# Reading an antibody interface on a YlxP-like protein

The surface this antibody Fv covers on its target, a YlxP-like protein from Bacillota, consists of a helix, a neighbouring stretch of sheet and nearby loops. It mixes acidic side chains with nonpolar patches and exposed backbone.

Target sequence: MMVGVCFMTVMMYEPNSLKEKRHILKSIIERIKSRFNVSIAEVGQQDKWQIAEIGFSCVSNSRRHADEMINEVIKFIERDGRVDITQCEVEIS

Starting design: VH: QVQLVQSGAEVKKPGASVKVSCKASGYKFTGYKMNWVRQATGQGLEWMGWMWPSTGWPGYAQKFQGRVTMTRNTSISTAYMELSSLRSEDTAVYYCARLGPFENSDPSLGLDVWGQGTTVTVSS VL: QSVLTQPPSVSAAPGQKVTISCSGSSSNIGNQPVYWYQQLPGTAPKLLIYSNSNRPSGIPDRFSGSKSGTSATLGITGLQTGDEADYYCGTYLKDDTKYMVFGGGTKLTVL

Predicted complex (target, then binder):
């Protein structure tokens, strides 16, 4: 059994409140849940309105499949113009 | 101790290609975008593009679309920039630079670590 | 032409203050963070200011940055001869590829 984990930090310049930040993150997280078989949540910096820490994970029988799914989620987030990825750490164990 | 070390100077003829390497150490290579920036003698900085090392996915400046290829080998923590169809105006110092991490809980999208530069001279 | 406009040169005596401007538009400085880079003669650029006004570790507080509307300003107080360098502003174009752009650079001469 392989478990892929990604810890990611994103920056958002447009929100002017925690409510606006949470709206953007909810939108992104819901779209990822609908397209990918991953567990995903905001895991830190909840009190900051322009920064978020996002964690997601997947389970697979294959290191290659876990890596591919993680990379597709990263690309999906990178393509969203409302956020910029500042750091991304991946572990597959 | 974060460091980017680039390959040595190159002399090329017009029409040739050049491939510059950039070896990273002291940080998780796949966790940060790698950028390439060039500077002709006596000129300003010109952004060429970024590449995301985990996926290999690049974003190129429009000026270089079709001539530049940015790649990596994650097993040796090395990024590459290849520029084809060289002209004399491509004579420049080429830098790799990491898109930077957090400083004191503030995210940075600045180029916080730079390679030493690779001089590419295109002459007939 | 650079999409970010900087004066080509500025000069001042040691101990004095200078400011370096960076003019852009609503598609870049107006809604994206601004960065400043110092390039000492014969060396690679170094990040001097990030996210409009923040200093990386090791950058003295006599360097400051600010942003207003579509313009950004680098301030340097207590000028030293070692501050003689080229200074570049940088930011992003807001689009799908998140292109980075630099100003044309400003040569600071310390007289």
């Amino acid at each position: 059994m392989m478990v892929g984990v990604c810890f990611m930090t994103v920056m958002m310049y447009e929100p002017n409140s925690l409510k606006e930040k949470r709206h953007i993150l909810k939108s992104i997280i819901e779209r990822i849940k609908s397209r990918f078989n991953v567990s995903i949540a905001e895991v830190g910096q909840q009190d900051k309105w322009q920064i978020a820490e996002i964690g997601f994970s997947c389970v697979s029988n294959s290191r290659r499949h876990a890596d591919e799914m993680i990379n597709e989620v990263i690309k999906f987030i990178e393509r969203d113009g409302r956020v910029d990825i500042t750091q991304c750490e991946v572990e597959i164990s | 101790q974060v460091q980017l070390v680039q390959s040595g100077a190159e002399v090329k003829k017009p029409g040739a290609s050049v491939k510059v390497s950039c070896k990273a150490s002291g940080y998780k290579f796949t966790g940060y975008k790698m950028n390439w920036v060039r500077q002709a003698t006596g000129q300003g900085l010109e952004w060429m593009g970024w590449m995301w090392p985990s996926t290999g996915w690049p974003g190129y400046a429009q000026k270089f679309q079709g001539r530049v290829t940015m790649t990596r080998n994650t097993s040796i923590s090395t990024a590459y920039m290849e520029l084809s169809s060289l002209r004399s105006e491509d004579t420049a110092v080429y830098y790799c630079a990491r898109l930077g991490p957090f400083e004191n809980s503030d995210p940075s999208l600045g180029l916080d670590v730079w390679g030493q530069g690779t001089t590419v001279t295109v002459s007939s | 032409q650079s999409v970010l406009t900087q004066p080509p040169s500025v000069s001042a005596a040691p101990g004095q203050k200078v400011t370096i401007s960076c003019s852009g538009s609503s598609s870049n400085i107006g809604n994206q963070p601004v960065y400043w880079y110092q390039q000492l003669p014969g060396t690679a650029p170094k990040l001097l200011i990030y996210s409009n006004s923040n200093r990386p570790s090791g950058i003295p507080d006599r360097f400051s940055g600010s942003k207003s509307g579509t313009s950004a300003t680098l301030g340097i107080t207590g000028l030293q001869t070692g501050d003689e360098a080229d200074y570049y502003c940088g930011t992003y174009l807001k689009d799908d590829t998140k292109y980075m752009v630099f100003g044309g650079g400003t040569k600071l001469t310390v007289l």

HC and LC mark the binder's heavy and light chains, each numbered sequentially. At the start, the first two HC loops meet the target's helix around Glu78 and its strand from Asp84 to Val90. CDR-H3 reaches across to target Met11 and Ile51, while the LC covers target Tyr13, Glu14 and the loop after the helix.

All structures and outcomes here are computed, and none has been tested in the laboratory. Each candidate adds one mutation to the best design so far.

## 1. What does HC Lys28Thr do?

Predicted binding is weaker, so the starting design stays. HC Lys28, in CDR-H1, hydrogen bonds to the backbone of target Val90. Threonine is probably too short to do the same, although this candidate's pose is too uncertain to tell.

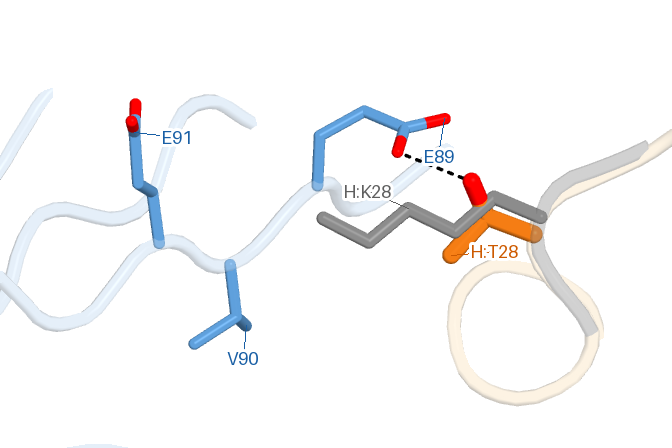
HC Lys28Thr, with the old side chain in gray, the new one in orange and target Glu89, Val90 and Glu91 in blue. Each close-up shows one of several predicted models, with close polar atoms joined by dashes; only those that persist from model to model count as bonds in the text.

## 2. How does HC Trp52Met fare?

Predicted affinity falls, and tryptophan is retained. In CDR-H2, HC Trp52 rests against target Ile85 and Cys88. The methionine candidate cannot be placed reliably, but a flexible chain may be a poor substitute for a broad, rigid ring.

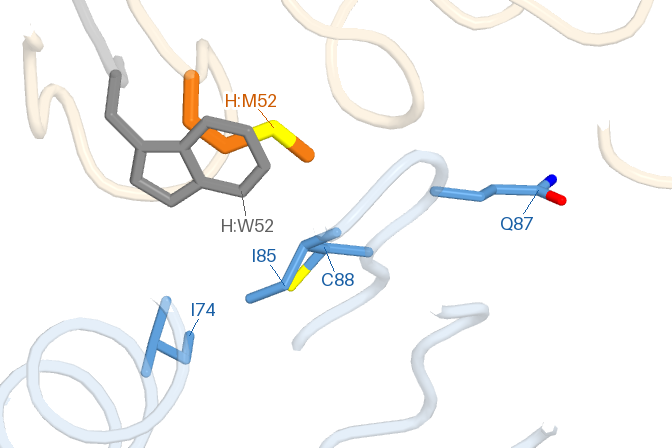
HC Trp52Met beside target Ile74, Ile85, Gln87 and Cys88.

## 3. What follows from HC Asp106Pro?

Predicted binding is much stronger, and the mutation is carried forward. Neither residue at this CDR-H3 position keeps steady contact with the target. Elsewhere, LC Lys98 settles against target Gly81, and HC Leu109 leaves target Tyr13.

These shifts hardly explain so large a gain. Proline may stiffen the loop in a useful shape, and removing a negative charge may help near an acidic surface.

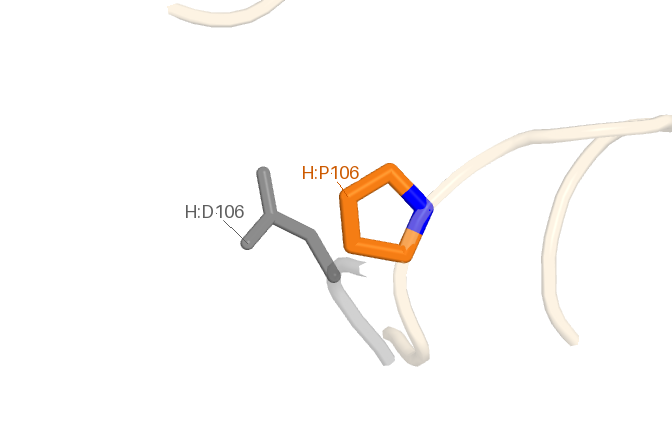
HC Asp106Pro, with no target residue near enough to draw.

## 4. What happens with HC Pro101Val?

Predicted affinity falls, so proline stays. This CDR-H3 proline only grazes target Gln87, whereas valine lies against target Thr86. CDR-H2 gains contacts with target Ile74, Cys88 and Val90, but HC Gly31 loses its backbone hydrogen bond to target Cys88, and HC Tyr32 lets go of target Gln87. The additions apparently do not repay the loosening of CDR-H1 from the strand.

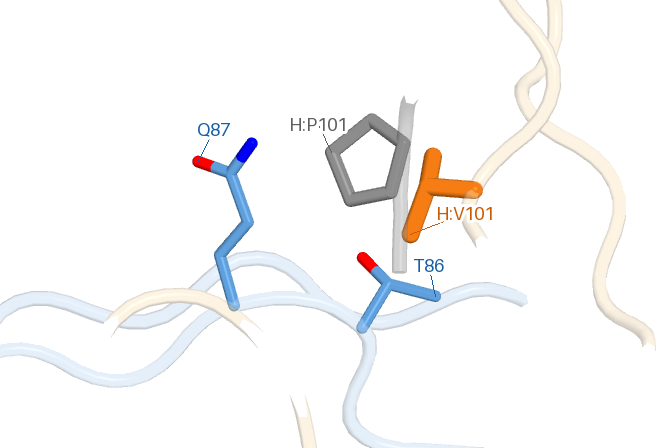
HC Pro101Val near target Thr86 and Gln87.

## 5. What is the effect of HC Pro107Leu?

The candidate is dropped, with far weaker predicted binding. HC Pro107, in CDR-H3, nestles against target Thr9, Met11, Ile51 and Thr86. Leucine yields no dependable pose, so its contacts are unknown. The compact ring may both fit this patch of sheet and hold the loop's shape.

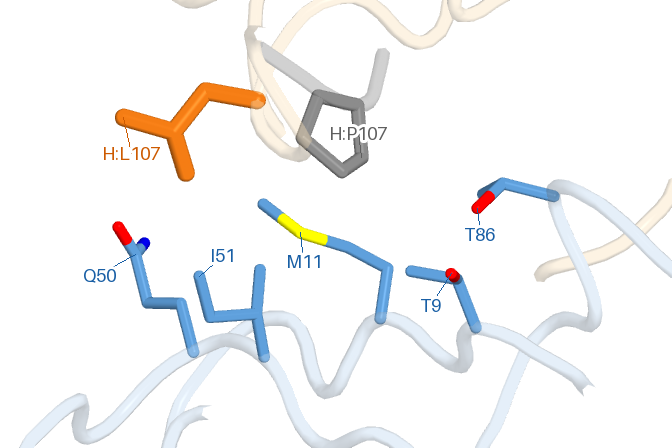
HC Pro107Leu among target Thr9, Met11, Gln50, Ile51 and Thr86.

## 6. How does HC Lys33Tyr compare?

Predicted affinity falls sharply, and lysine is kept. HC Lys33, in CDR-H1, forms a salt bridge with Glu78 on the target's helix. Tyrosine is bulky and neutral, so it cannot supply that charge pairing. This is a plausible cause, though the candidate's placement on the target is unreliable.

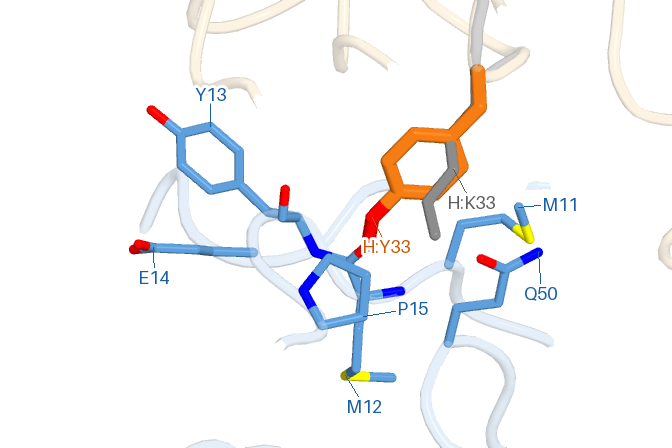
HC Lys33Tyr, with the old binder laid onto the new pose near target Met11, Tyr13, Glu14 and Gln50.

## 7. What does LC Lys98His change?

Predicted binding becomes much weaker, so the mutation is discarded. From CDR-L3, LC Lys98 hydrogen bonds to the backbone of target Glu78, Asp80 and Val83, touches Gly81 and forms a salt bridge with Asp84. Histidine manages only hydrogen bonds to the target's Glu78 backbone and to Asp84.

Backbone oxygens at the end of a helix welcome a positive charge. The shorter, mostly neutral histidine probably serves this site poorly.

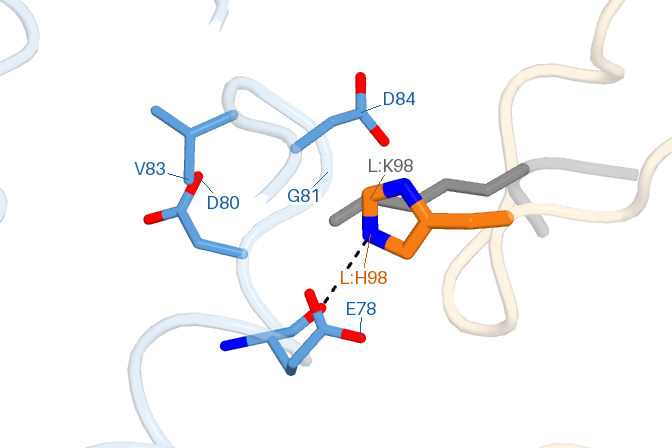
LC Lys98His beside target Glu78, Asp80, Gly81, Val83 and Asp84.

## 8. How does HC Trp57Leu fare?

Predicted affinity rises, making this the best design so far. Tryptophan at this CDR-H2 position lies against target Lys75 and Glu78, while leucine meets Ile74 and Lys75. The smaller aliphatic side chain may fit the nonpolar part of the helix better.

Farther away, LC Asn52 gains a hydrogen bond to target Tyr13 and HC Pro107 loses contact with target Met11, so the effect may not be purely local.

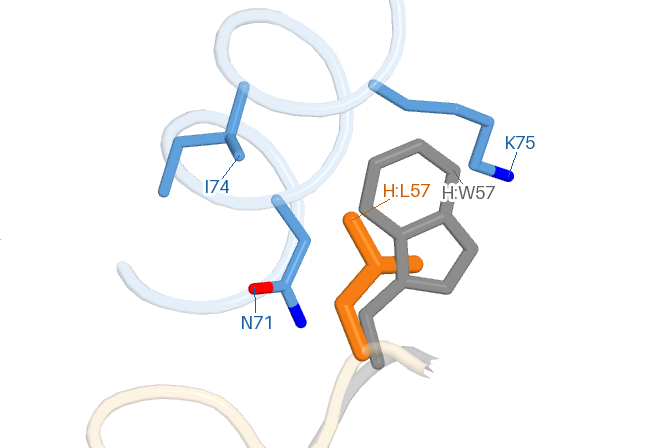
HC Trp57Leu, with the old binder laid onto the new pose near target Asn71, Ile74 and Lys75.

## 9. What happens with LC Gln32Arg?

Predicted binding is stronger, and arginine is adopted. The glutamine in CDR-L1 merely brushes target Tyr13, whereas arginine forms a salt bridge with target Asp84. HC Ser54 also gains a hydrogen bond to the backbone of target Val90. A long, positive side chain reaching an acidic residue is the likeliest source of the gain.

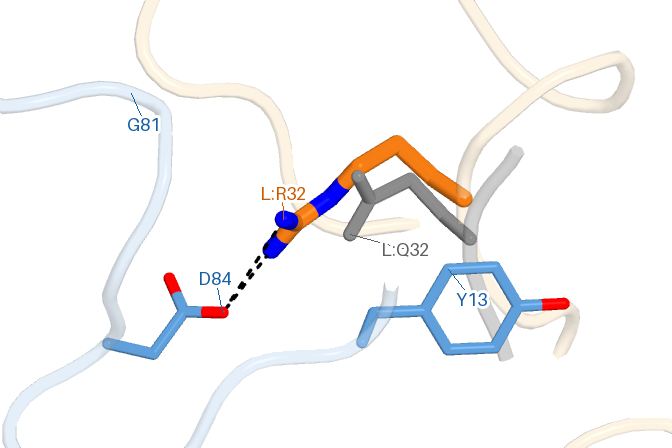
LC Gln32Arg near target Tyr13, Gly81 and Asp84.

## 10. What does HC Lys33Arg do?

Predicted affinity falls, so lysine stays. Arginine preserves the salt bridge with target Glu78 and adds a hydrogen bond to the backbone of target Ile85, so the contacts do not explain the loss. Taken with the tyrosine candidate, this suggests that the site favors lysine's slim shape as well as its charge.

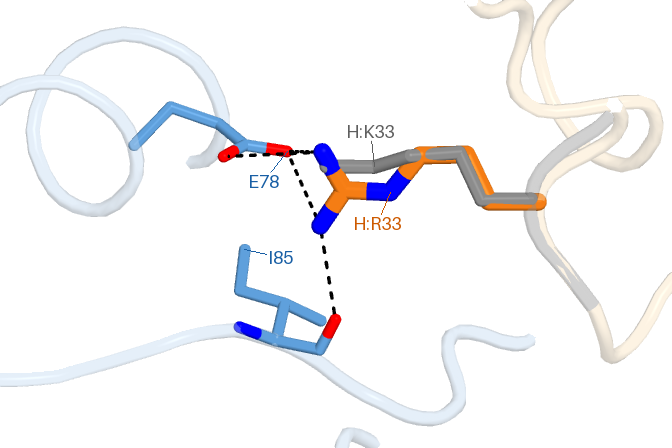
HC Lys33Arg beside target Glu78 and Ile85.

## 11. What follows from LC Pro33Met?

Weaker predicted binding leaves proline in place. In CDR-L1, LC Pro33 leans on target Tyr13. Methionine keeps that contact and reaches target Met11, but HC Ser54 and HC Thr55 lose their hold on target Val90. Extra bulk on one side of the interface may tilt the binder away from the other.

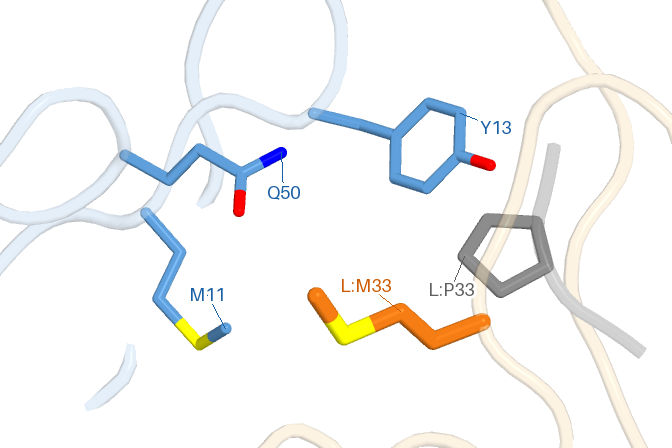
LC Pro33Met near target Met11, Tyr13 and Gln50.

## 12. How does HC Leu109Asp compare?

Predicted affinity falls steeply, and leucine is retained. This CDR-H3 leucine sits against target Asp84. Aspartate hydrogen bonds to target Tyr13 but brings its negative charge close to Asp84, and repulsion probably outweighs the new bond. The hydrogen bond from HC Ser54 to target Val90 also disappears.

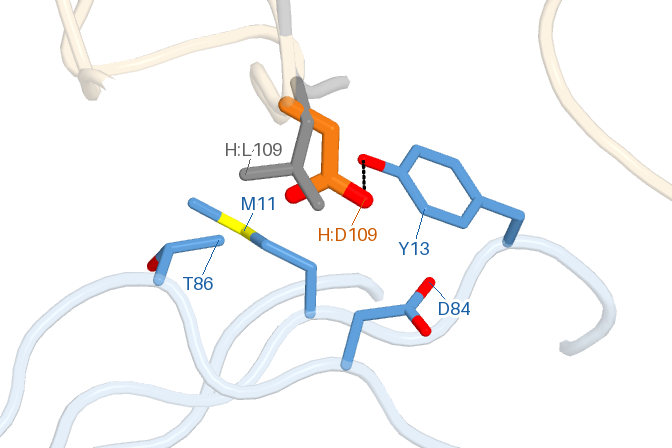
HC Leu109Asp among target Met11, Tyr13, Asp84 and Thr86.

## 13. What is the effect of HC Ser54Asp?

Predicted binding is far weaker, so serine stays in CDR-H2. Both residues hydrogen bond to the backbone of target Val90, and aspartate also presses against that residue. However, HC Thr30 and the backbone of HC Gly31 lose their hydrogen bonds to target Glu89. The new negative charge may push that glutamate away from CDR-H1.

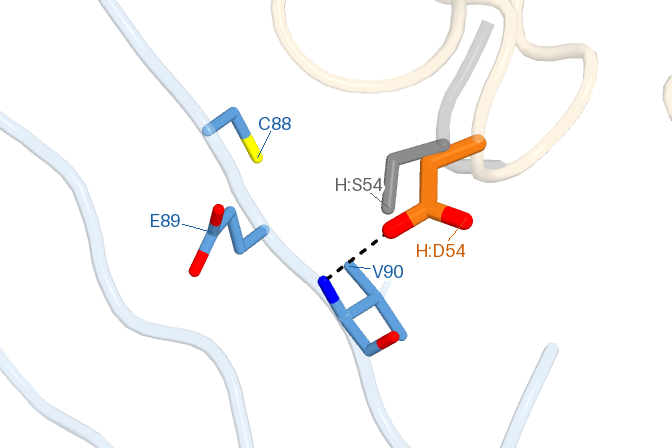
HC Ser54Asp beside target Cys88, Glu89 and Val90.

## 14. What does LC Arg32Asn change?

There is a large fall in predicted affinity, and arginine is kept. Asparagine makes no lasting target contact, so the salt bridge with target Asp84 is gone. So is the bond from HC Ser54 to target Val90. Neither glutamine nor asparagine matches arginine here, which points to a need for reach and positive charge.

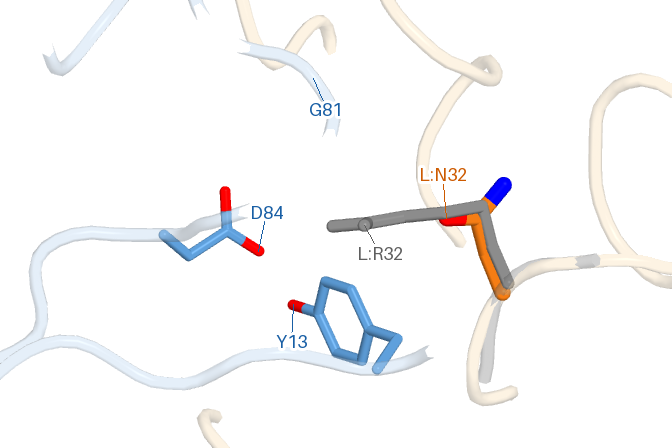
LC Arg32Asn near target Tyr13, Gly81 and Asp84.

## 15. What does HC Leu99Ala do?

Predicted affinity rises, and alanine joins the best design so far. Neither side chain at this CDR-H3 position contacts the target steadily, though LC Asp96 now meets target Arg79. The contacts leave the gain largely unexplained. A smaller residue may let the neighbouring loops settle more comfortably.

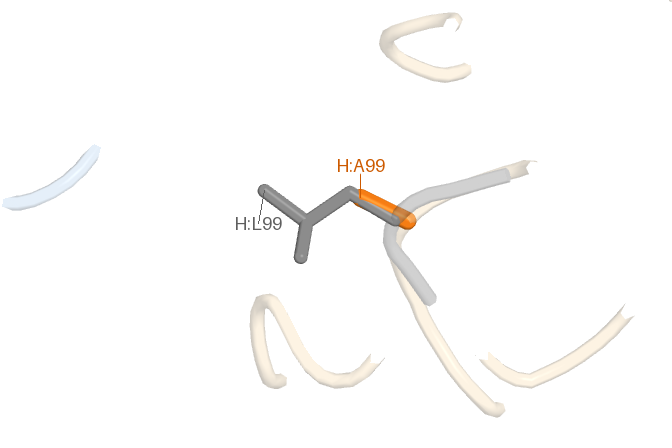
HC Leu99Ala, with no target residue near enough to draw.

## 16. What happens with HC Trp52Val?

Predicted binding is much weaker, so tryptophan remains. In the best design so far, HC Trp52 hydrogen bonds to target Glu78 and spans target Ile85, Thr86, Gln87 and Cys88. Valine reaches only Cys88.

HC Thr30 and HC Gly31 lose their bonds to target Glu89, HC Ser54 switches from target Val90 to Cys88, and HC Pro107 picks up target Thr9. As with methionine, the likely problem is the missing ring, which here links helix and strand.

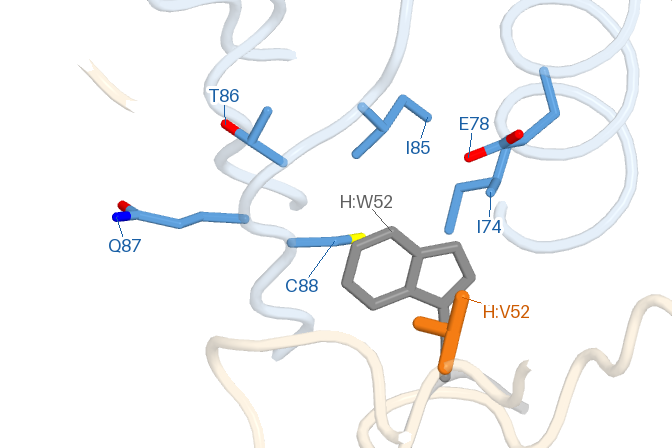
HC Trp52Val among target Ile74, Glu78, Ile85, Thr86, Gln87 and Cys88.

## 17. How does LC Asp96Trp fare?

Predicted affinity falls a long way, and the mutation is set aside. Both residues at this CDR-L3 position touch target Arg79, but only aspartate complements its charge. HC Thr55 gains contact with target Asn71, while HC Thr30 and HC Gly31 lose target Glu89 and HC Trp52 loses target Thr86. Lost attraction and a shift caused by the bulky ring could both contribute.

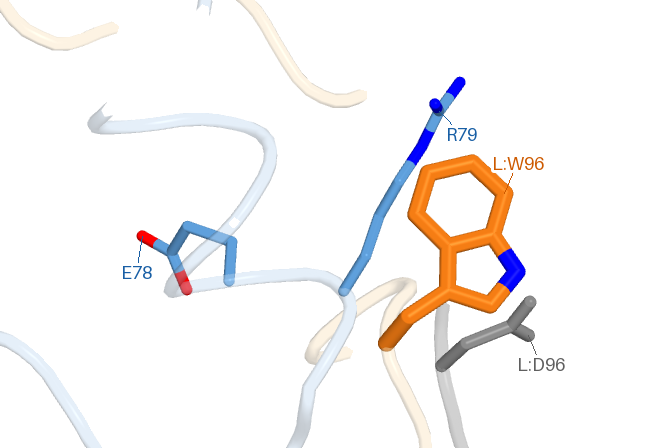
LC Asp96Trp beside target Glu78 and Arg79.

## Which design ranks highest?

Candidate 15 is the overall best, carrying HC Trp57Leu, HC Leu99Ala, HC Asp106Pro and LC Gln32Arg. Its predicted binding is far stronger than that of the starting design, and its interface is modelled with confidence.

Final design: VH: QVQLVQSGAEVKKPGASVKVSCKASGYKFTGYKMNWVRQATGQGLEWMGWMWPSTGLPGYAQKFQGRVTMTRNTSISTAYMELSSLRSEDTAVYYCARAGPFENSPPSLGLDVWGQGTTVTVSS VL: QSVLTQPPSVSAAPGQKVTISCSGSSSNIGNRPVYWYQQLPGTAPKLLIYSNSNRPSGIPDRFSGSKSGTSATLGITGLQTGDEADYYCGTYLKDDTKYMVFGGGTKLTVL

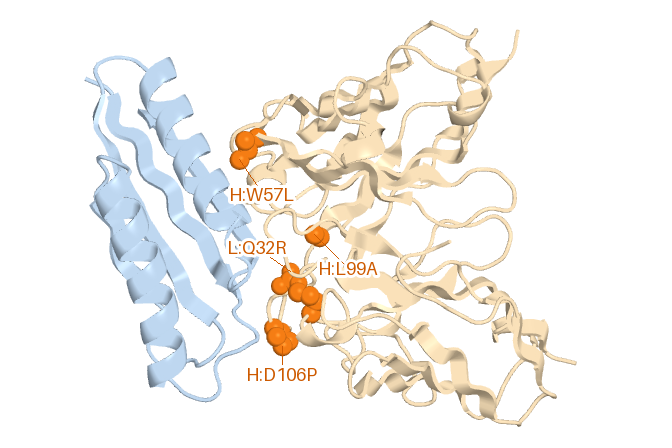
The final complex, with the target in pale blue, the binder in pale orange and side chains that differ from the start as orange spheres.

## What does this target want from a binder?

The predictions favor well-placed positive charges facing the target's acids. HC Lys33 pairs with target Glu78, HC Lys28 with target Glu89, and LC Arg32 and LC Lys98 with target Asp84. LC Lys98 also engages the backbone at the end of the helix.

Along the strand, they favor the broad ring of HC Trp52, a small neutral serine at HC 54, and hydrogen bonds from CDR-H1 to target Cys88 and Glu89. Leucine suits HC 57 against the helix and HC 109 beside target Asp84. Prolines are preferred at HC 101, 106 and 107 and at LC 33, as is alanine at HC 99, possibly for the loop shapes they support.

The predictions argue against new acids near target Asp84 or Glu89, and against bulkier replacements at HC 33, LC 33 or LC 96. They also caution against judging a mutation by its own contacts, since a local gain can come with losses across the interface.